# Mutational analysis of a nanobody against a Pseudomonas RidA family protein

The target was a RidA family protein from Pseudomonas. Its binding site lay on a helix and the loop that follows it, a surface mixing acidic, polar and hydrophobic side chains.

Target sequence: MKIIACENIAPPKGHYSLAVRQGDLIFLSGIIPEIEEGGAQAFEVQVRSVFTKCEAILTASESDLQRVISCTAYIVGIENWELFNSVYAQLMGAHRPVRSVVPVPALHHGSSVELQVIASVL

Starting nanobody (VHH) sequence: QVQLQESGGGLVQAGGSLRLSCAASGTDISGLSMGWYRQAPGKQREWVAGIGILGATKYADFVKGRFTISRDNAKNTVFLQMNSLKPEDTAVYYCNRDVGRSLKTDDPWGKGTQVTVSS

Folding the sequences together gives this model.
Amino acid sequence: MKIIACENIAPPKGHYSLAVRQGDLIFLSGIIPEIEEGGAQAFEVQVRSVFTKCEAILTASESDLQRVISCTAYIVGIENWELFNSVYAQLMGAHRPVRSVVPVPALHHGSSVELQVIASVL
Amino acid sequence: QVQLQESGGGLVQAGGSLRLSCAASGTDISGLSMGWYRQAPGKQREWVAGIGILGATKYADFVKGRFTISRDNAKNTVFLQMNSLKPEDTAVYYCNRDVGRSLKTDDPWGKGTQVTVSS
Repeated sequence: MKIIACENIAPPKGHYSLAVRQGDLIFLSGIIPEIEEGGAQAFEVQVRSVFTKCEAILTASESDLQRVISCTAYIVGIENWELFNSVYAQLMGAHRPVRSVVPVPALHHGSSVELQVIASVL
Repeated sequence: QVQLQESGGGLVQAGGSLRLSCAASGTDISGLSMGWYRQAPGKQREWVAGIGILGATKYADFVKGRFTISRDNAKNTVFLQMNSLKPEDTAVYYCNRDVGRSLKTDDPWGKGTQVTVSS
């Protein structure tokens, strides 16, 4: 098992890894949006933020978004499901990994979305 | 029909700079990870750099911060800024979708652009 670091993403402060590689598979910990100073961000901006971070981690792992196999998204509030689906479709295009979208009561640091993926290497 | 046209190569002295361009047609690169490759005479083609759909970049170790890959999706174009060029950078440079070191792609290769670095 190889622990993956990403130059543009702060290393975890807790008892977990950002991502691990085992053979041809890469497992990412849950990704929350980049929280900007000055207040809450719109849900769509948060979705784009988690995918941007996901791409950065995958790229550091010799992978990319088109190699995602499994995608689990946790969203605060079922009312955000359709907007999540719309933004997701824009970003993933023709790529169709297995997917779950799970409404939750709350996420860490006031986030409205958290993304967890499994991907293959290039 | 996918076509890739590389340009911007030439003859430059060691320490110099060049900016390569890759214009794509027949496909929209905004949804693709894109990469640069190079091939010196008698050598195998090797991966140089890649850029993801959302702008994440990665580079081969021999780049050592000298090259920068970028993209302009509105122009359907990928760029490679090459600084601090060395004679060992002499090669024909190609772009394609980013397939990493495997070099396996279904897209055709372009003619490439020759970069020659004199000592």

All structures and binding outcomes described here were predicted by computation, and none was measured in an experiment. Residues are numbered sequentially along each chain, not by an antibody scheme.

The starting design, which served as the first running best, engaged the target mainly through CDR2. The backbone of binder residues 53 to 56 hydrogen-bonded to target E55, while binder L54 rested against target F51, E55 and L65. In CDR1, the G31 backbone hydrogen-bonded to target Q66, and S33 to target D64.

## 1. A56R

A56R was predicted to be harmful and was dropped. In CDR2, the alanine had fitted against target E55 and T59 while its backbone bonded to E55. With arginine, the nanobody could not be placed reliably on the target, suggesting that there was too little room for a long side chain so close to the helix.

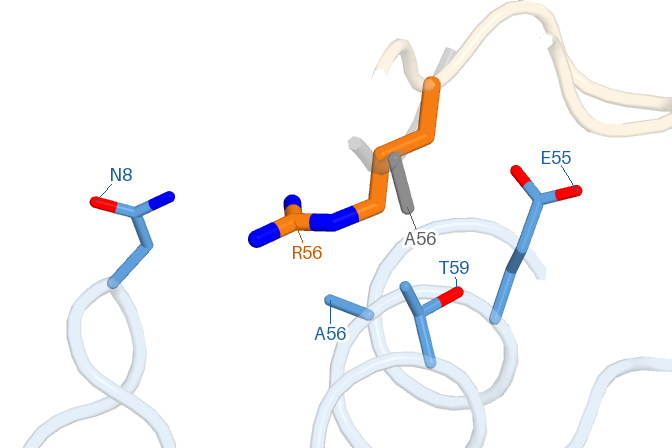
Binder mutation A56R, with the old side chain in gray, the new one in orange, and target E55, A56 and T59 in blue. Each close-up shows one of several predicted models, with close polar atoms joined by dashes; a bond that most other predictions lack is treated as absent in the text.

## 2. S102N

The CDR3 mutation S102N left the ranking essentially unchanged and was not kept. Serine had no consistent partner, and asparagine only grazed target L122. Elsewhere, binder I53 shifted from target Q66 to L65, and binder L54 gained contact with target T52, without net benefit.

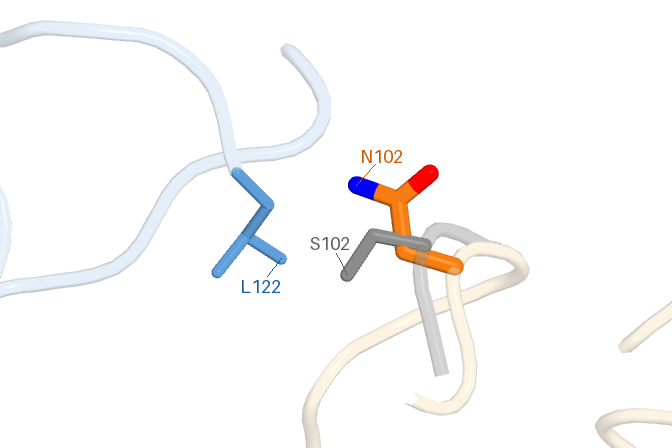
Binder mutation S102N beside target L122.

## 3. G52Y

Computed binding went down with G52Y, so glycine stayed. This CDR2 residue had made only marginal contact with target E55, and the tyrosine variant had no dependable binding geometry. A bulky ring may have crowded the adjacent stretch of backbone that held E55.

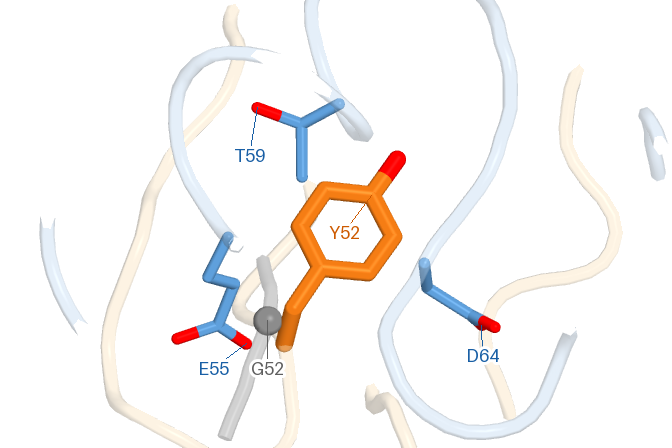
Binder mutation G52Y with target E55, T59 and D64.

## 4. R97H

R97H was predicted to be harmless but brought no gain, and the starting design remained the running best. Neither residue at this position at the base of CDR3 made a lasting contact with the target, which probably accounted for the tolerance.

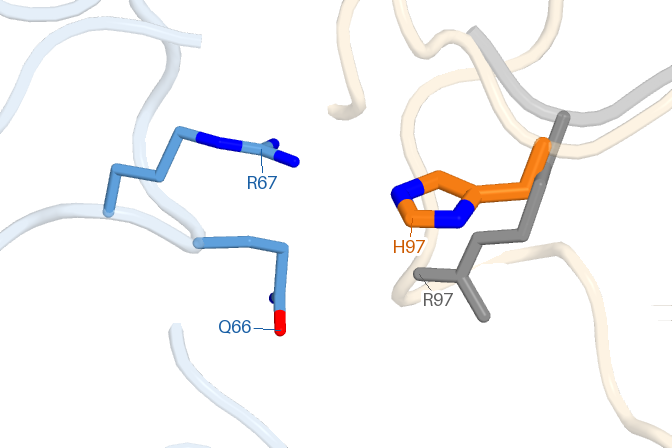
Binder mutation R97H with target Q66 and R67.

## 5. G31Q+D98N

The G31Q+D98N variant ranked far higher and became the running best. In CDR1, Q31 kept the backbone hydrogen bond that glycine had made to target Q66. In CDR3, D98 had lightly brushed target L122, and N98 brushed both L122 and D64.

These small differences did not explain so large a gain. Removing a negative charge near target D64 may have eased repulsion, and replacing glycine may have stiffened CDR1, but neither mutation was tested alone.

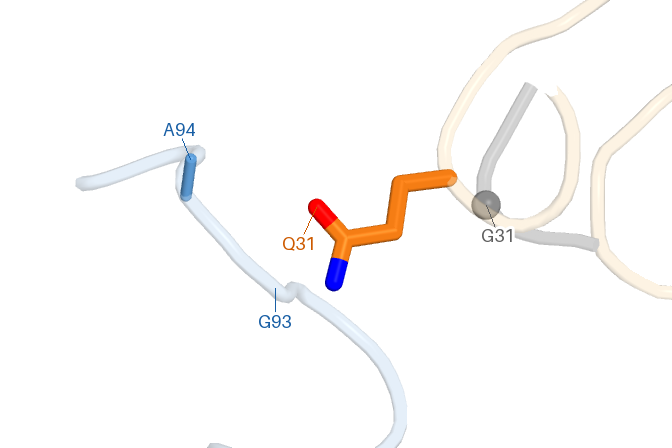
Binder mutation G31Q with target G93 and A94.

## 6. I53V

With I53V, computed binding stayed about level, and isoleucine was retained. The shorter valine preserved the CDR2 backbone bond to target E55 but no longer reached target L65. That hydrophobic contact therefore appeared to contribute little.

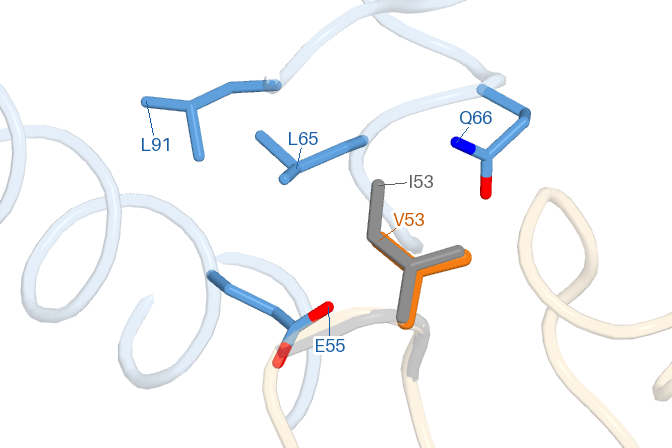
Binder mutation I53V with target E55, L65, Q66 and L91.

## 7. L54M

L54M ranked alongside the running best and was not adopted. Like leucine, methionine lay against target F51 and E55 and kept the CDR2 backbone bond to E55, but it exchanged target L65 for T52 and L91. Binder Q31 also gained a hydrogen bond to the target Q90 backbone and contact with G93. The patch seemed to accept either hydrophobic side chain equally well.

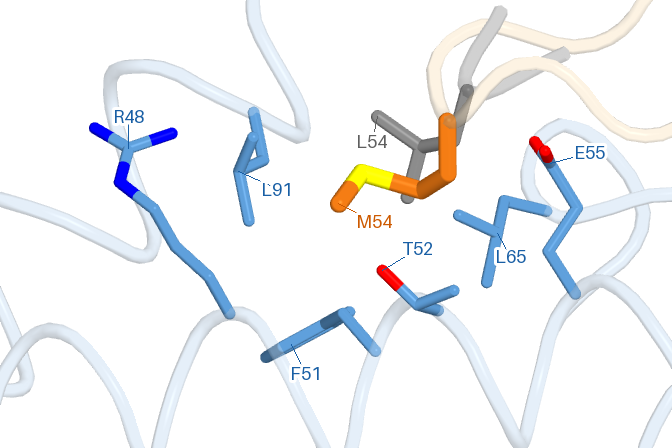
Binder mutation L54M among target F51, T52, E55, L65 and L91.

## 8. I53K

I53K was predicted to be helpful and was carried forward. Lysine retained both the backbone bond to target E55 and the contact with L65, and it added a hydrogen bond to the backbone of target L91. Since valine had given up L65 at no evident cost, the useful feature here was probably a long side chain whose amino group could reach a backbone carbonyl near the end of a helix.

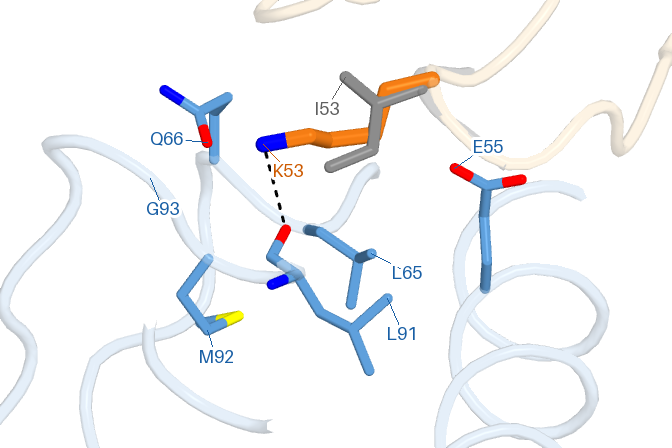
Binder mutation I53K with target E55, L65, L91 and M92.

## 9. L32N

The CDR1 variant L32N ranked lower and was set aside. Neither leucine nor asparagine engaged the target consistently. New contacts appeared elsewhere, between binder A56 and target A56, binder K58 and target A60, and binder R101 and target E62, but these did not explain the decline. Leucine may have supported the loop from within the nanobody.

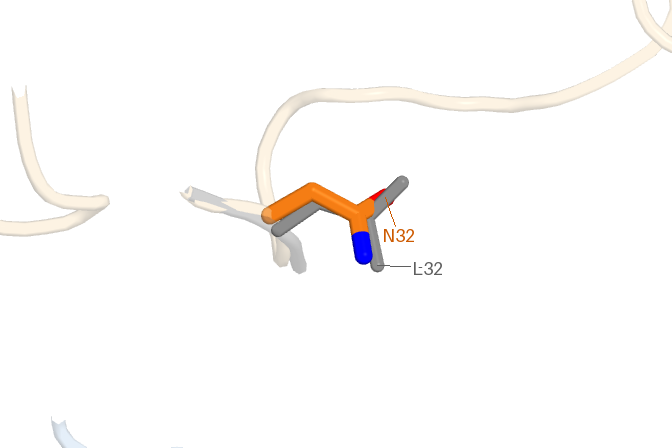
Binder mutation L32N, with no target residue near enough to be drawn.

## 10. K58H

K58H lowered computed binding, and lysine was kept. At this CDR2 position, lysine had leaned on target T59. Histidine did the same, also reached target A60 and hydrogen-bonded to the T59 backbone, while binder A56 gained contact with target A56. The added contacts left the drop unexplained, although losing a positive charge near an acidic surface was a plausible cause.

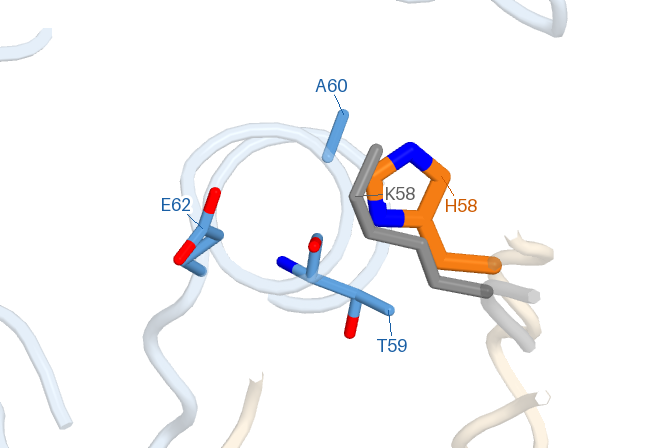
Binder mutation K58H with target T59, A60 and E62.

## 11. S33G

S33G was predicted to be very harmful and was rejected. The CDR1 serine had sat against target D64 and hydrogen-bonded to it, whereas glycine scarcely reached it. New hydrogen bonds from binder K58 to the target A60 backbone and from binder N98 to target R67 did not compensate. A hydroxyl is a good donor to a carboxylate, and its loss probably drove the decline, perhaps along with greater loop flexibility.

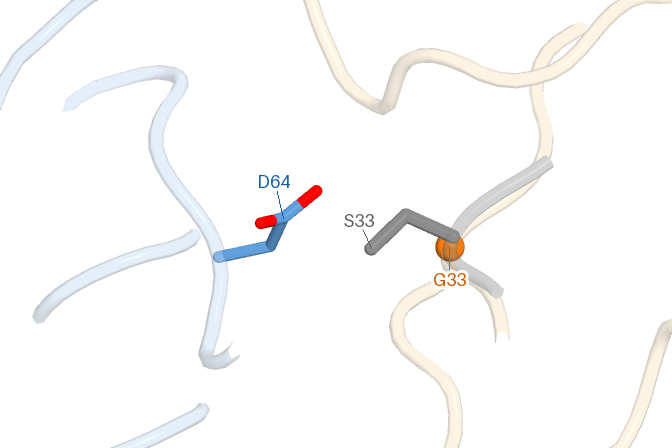
Binder mutation S33G beside target D64.

## 12. S102Y

Computed binding went up with S102Y, making this variant the running best. Serine had only skimmed target L122. Tyrosine lay against target V121 and L122 and hydrogen-bonded to R21, while its backbone bonded to R67. Binder K53 lost contact with target L65, but binder W47 (in the framework), A56 and K58 gained contacts with target E62, A56 and A60, respectively.

Asparagine had made no difference here in the starting design. The benefit thus likely came from a large ring that could cover the target's hydrophobic C-terminal residues while offering a hydroxyl to the arginine.

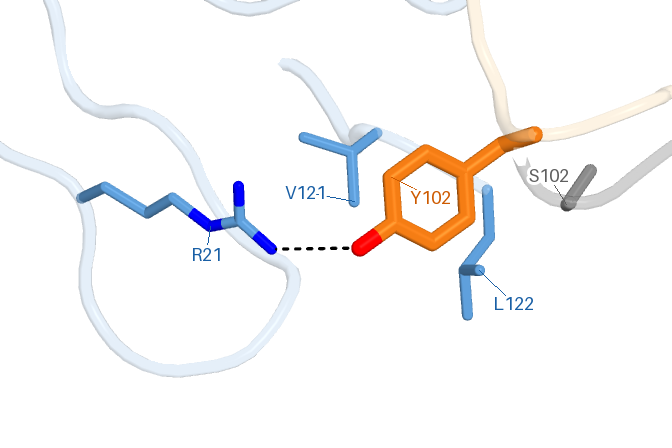
Binder mutation S102Y with target R21, V121 and L122.

## 13. A56R+G100E

The A56R+G100E variant ranked far lower, and neither mutation was kept. Binder A56 had nestled against target E55, A56 and T59, and G100 in CDR3 had lain just within reach of target E62. No reliable arrangement of the mutated complex emerged. A56R alone had already unsettled the starting design and was a likely contributor. The new glutamate may also have been repelled by E62, but its effect was not isolated.

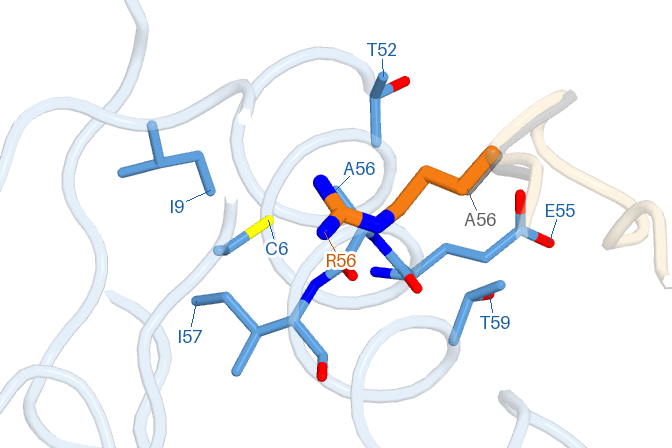
Binder mutation A56R, with the variant superimposed on the earlier design's pose, near target T52, E55, A56 and T59.

## 14. L103T

Computed binding fell sharply with L103T, leaving the running best unchanged. The CDR3 leucine had only a glancing contact with target R67, and threonine had no persistent one. Although binder K53 regained target L65, binder W47 and V99 lost their contacts with target E62, and binder K58 lost target A60. These wider changes suggested that leucine helped to hold CDR3 in shape.

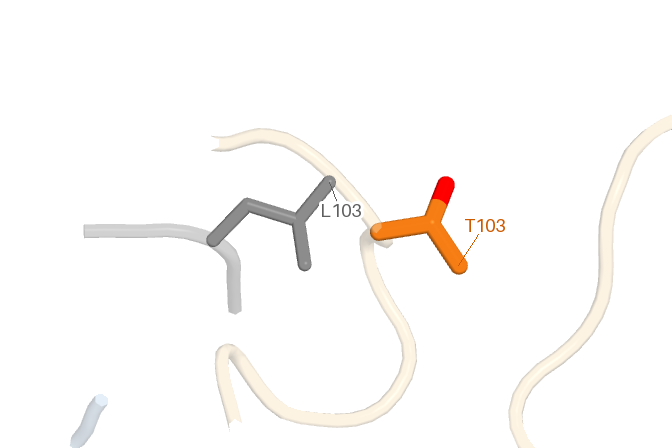
Binder mutation L103T, with the old binder superimposed on the new pose and no target residue near enough to be drawn.

## 15. K104I

K104I was predicted to be strongly harmful and was discarded. The CDR3 lysine had hydrogen-bonded to the backbone of target Q66 and lain alongside R67, whereas isoleucine found no stable partner. Binder W47 lost target E62 and binder V99 lost target E62 and S63, although binder K53 again met target L65. The shorter, branched side chain could not donate a hydrogen bond, which probably deprived the loop of an anchor.

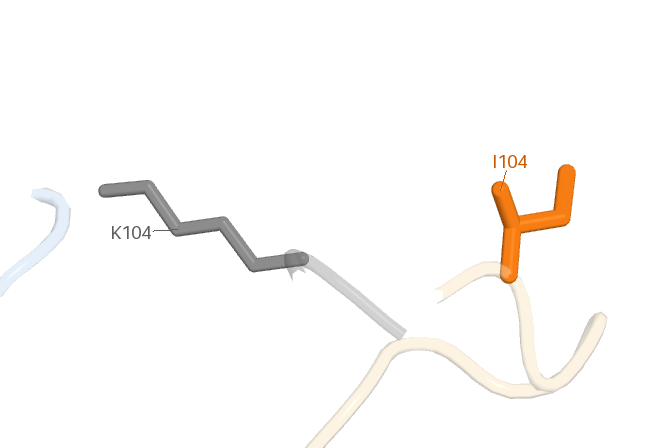
Binder mutation K104I, with the old binder overlaid on the new pose and no target residue within drawing range.

## The final design and what the target favors

The best design overall was variant 12, carrying G31Q+I53K+D98N+S102Y. It ranked far higher than the starting design, and its interface was predicted with confidence.

Final sequence: QVQLQESGGGLVQAGGSLRLSCAASGTDISQLSMGWYRQAPGKQREWVAGIGKLGATKYADFVKGRFTISRDNAKNTVFLQMNSLKPEDTAVYYCNRNVGRYLKTDDPWGKGTQVTVSS

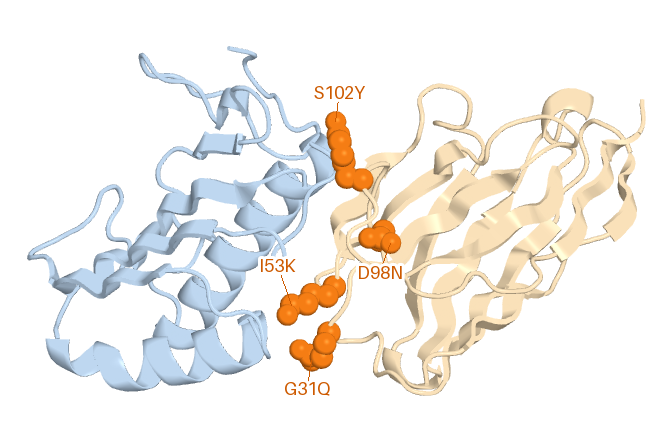
The final complex, with the target in pale blue, the binder in pale orange, and side chains that differ from the start as orange spheres.

The predictions favored a CDR2 whose backbone at positions 53 to 56 held target E55, with small residues at 52 and 56. Leucine or methionine suited binder position 54 against target F51, and lysine did best at 53, where it reached the target L91 backbone. Lysine was also preferred to histidine at binder position 58, beside target T59.

Along the target's loops, the predictions favored a hydroxyl at binder position 33 for target D64, tyrosine at 102 for target R21, V121 and L122, and lysine at 104 for the target Q66 backbone. Binder V99 covered target E62 to D64, and binder R101 formed a salt bridge with E62, though neither was varied. Binder Q31 and N98 were supported only as a pair.

The changes to avoid, by these predictions, were bulky residues at binder positions 52 and 56, removal of the hydrogen-bonding side chains at 33 and 104, and polar replacements for L32 and L103, which mattered despite having little or no contact with the target.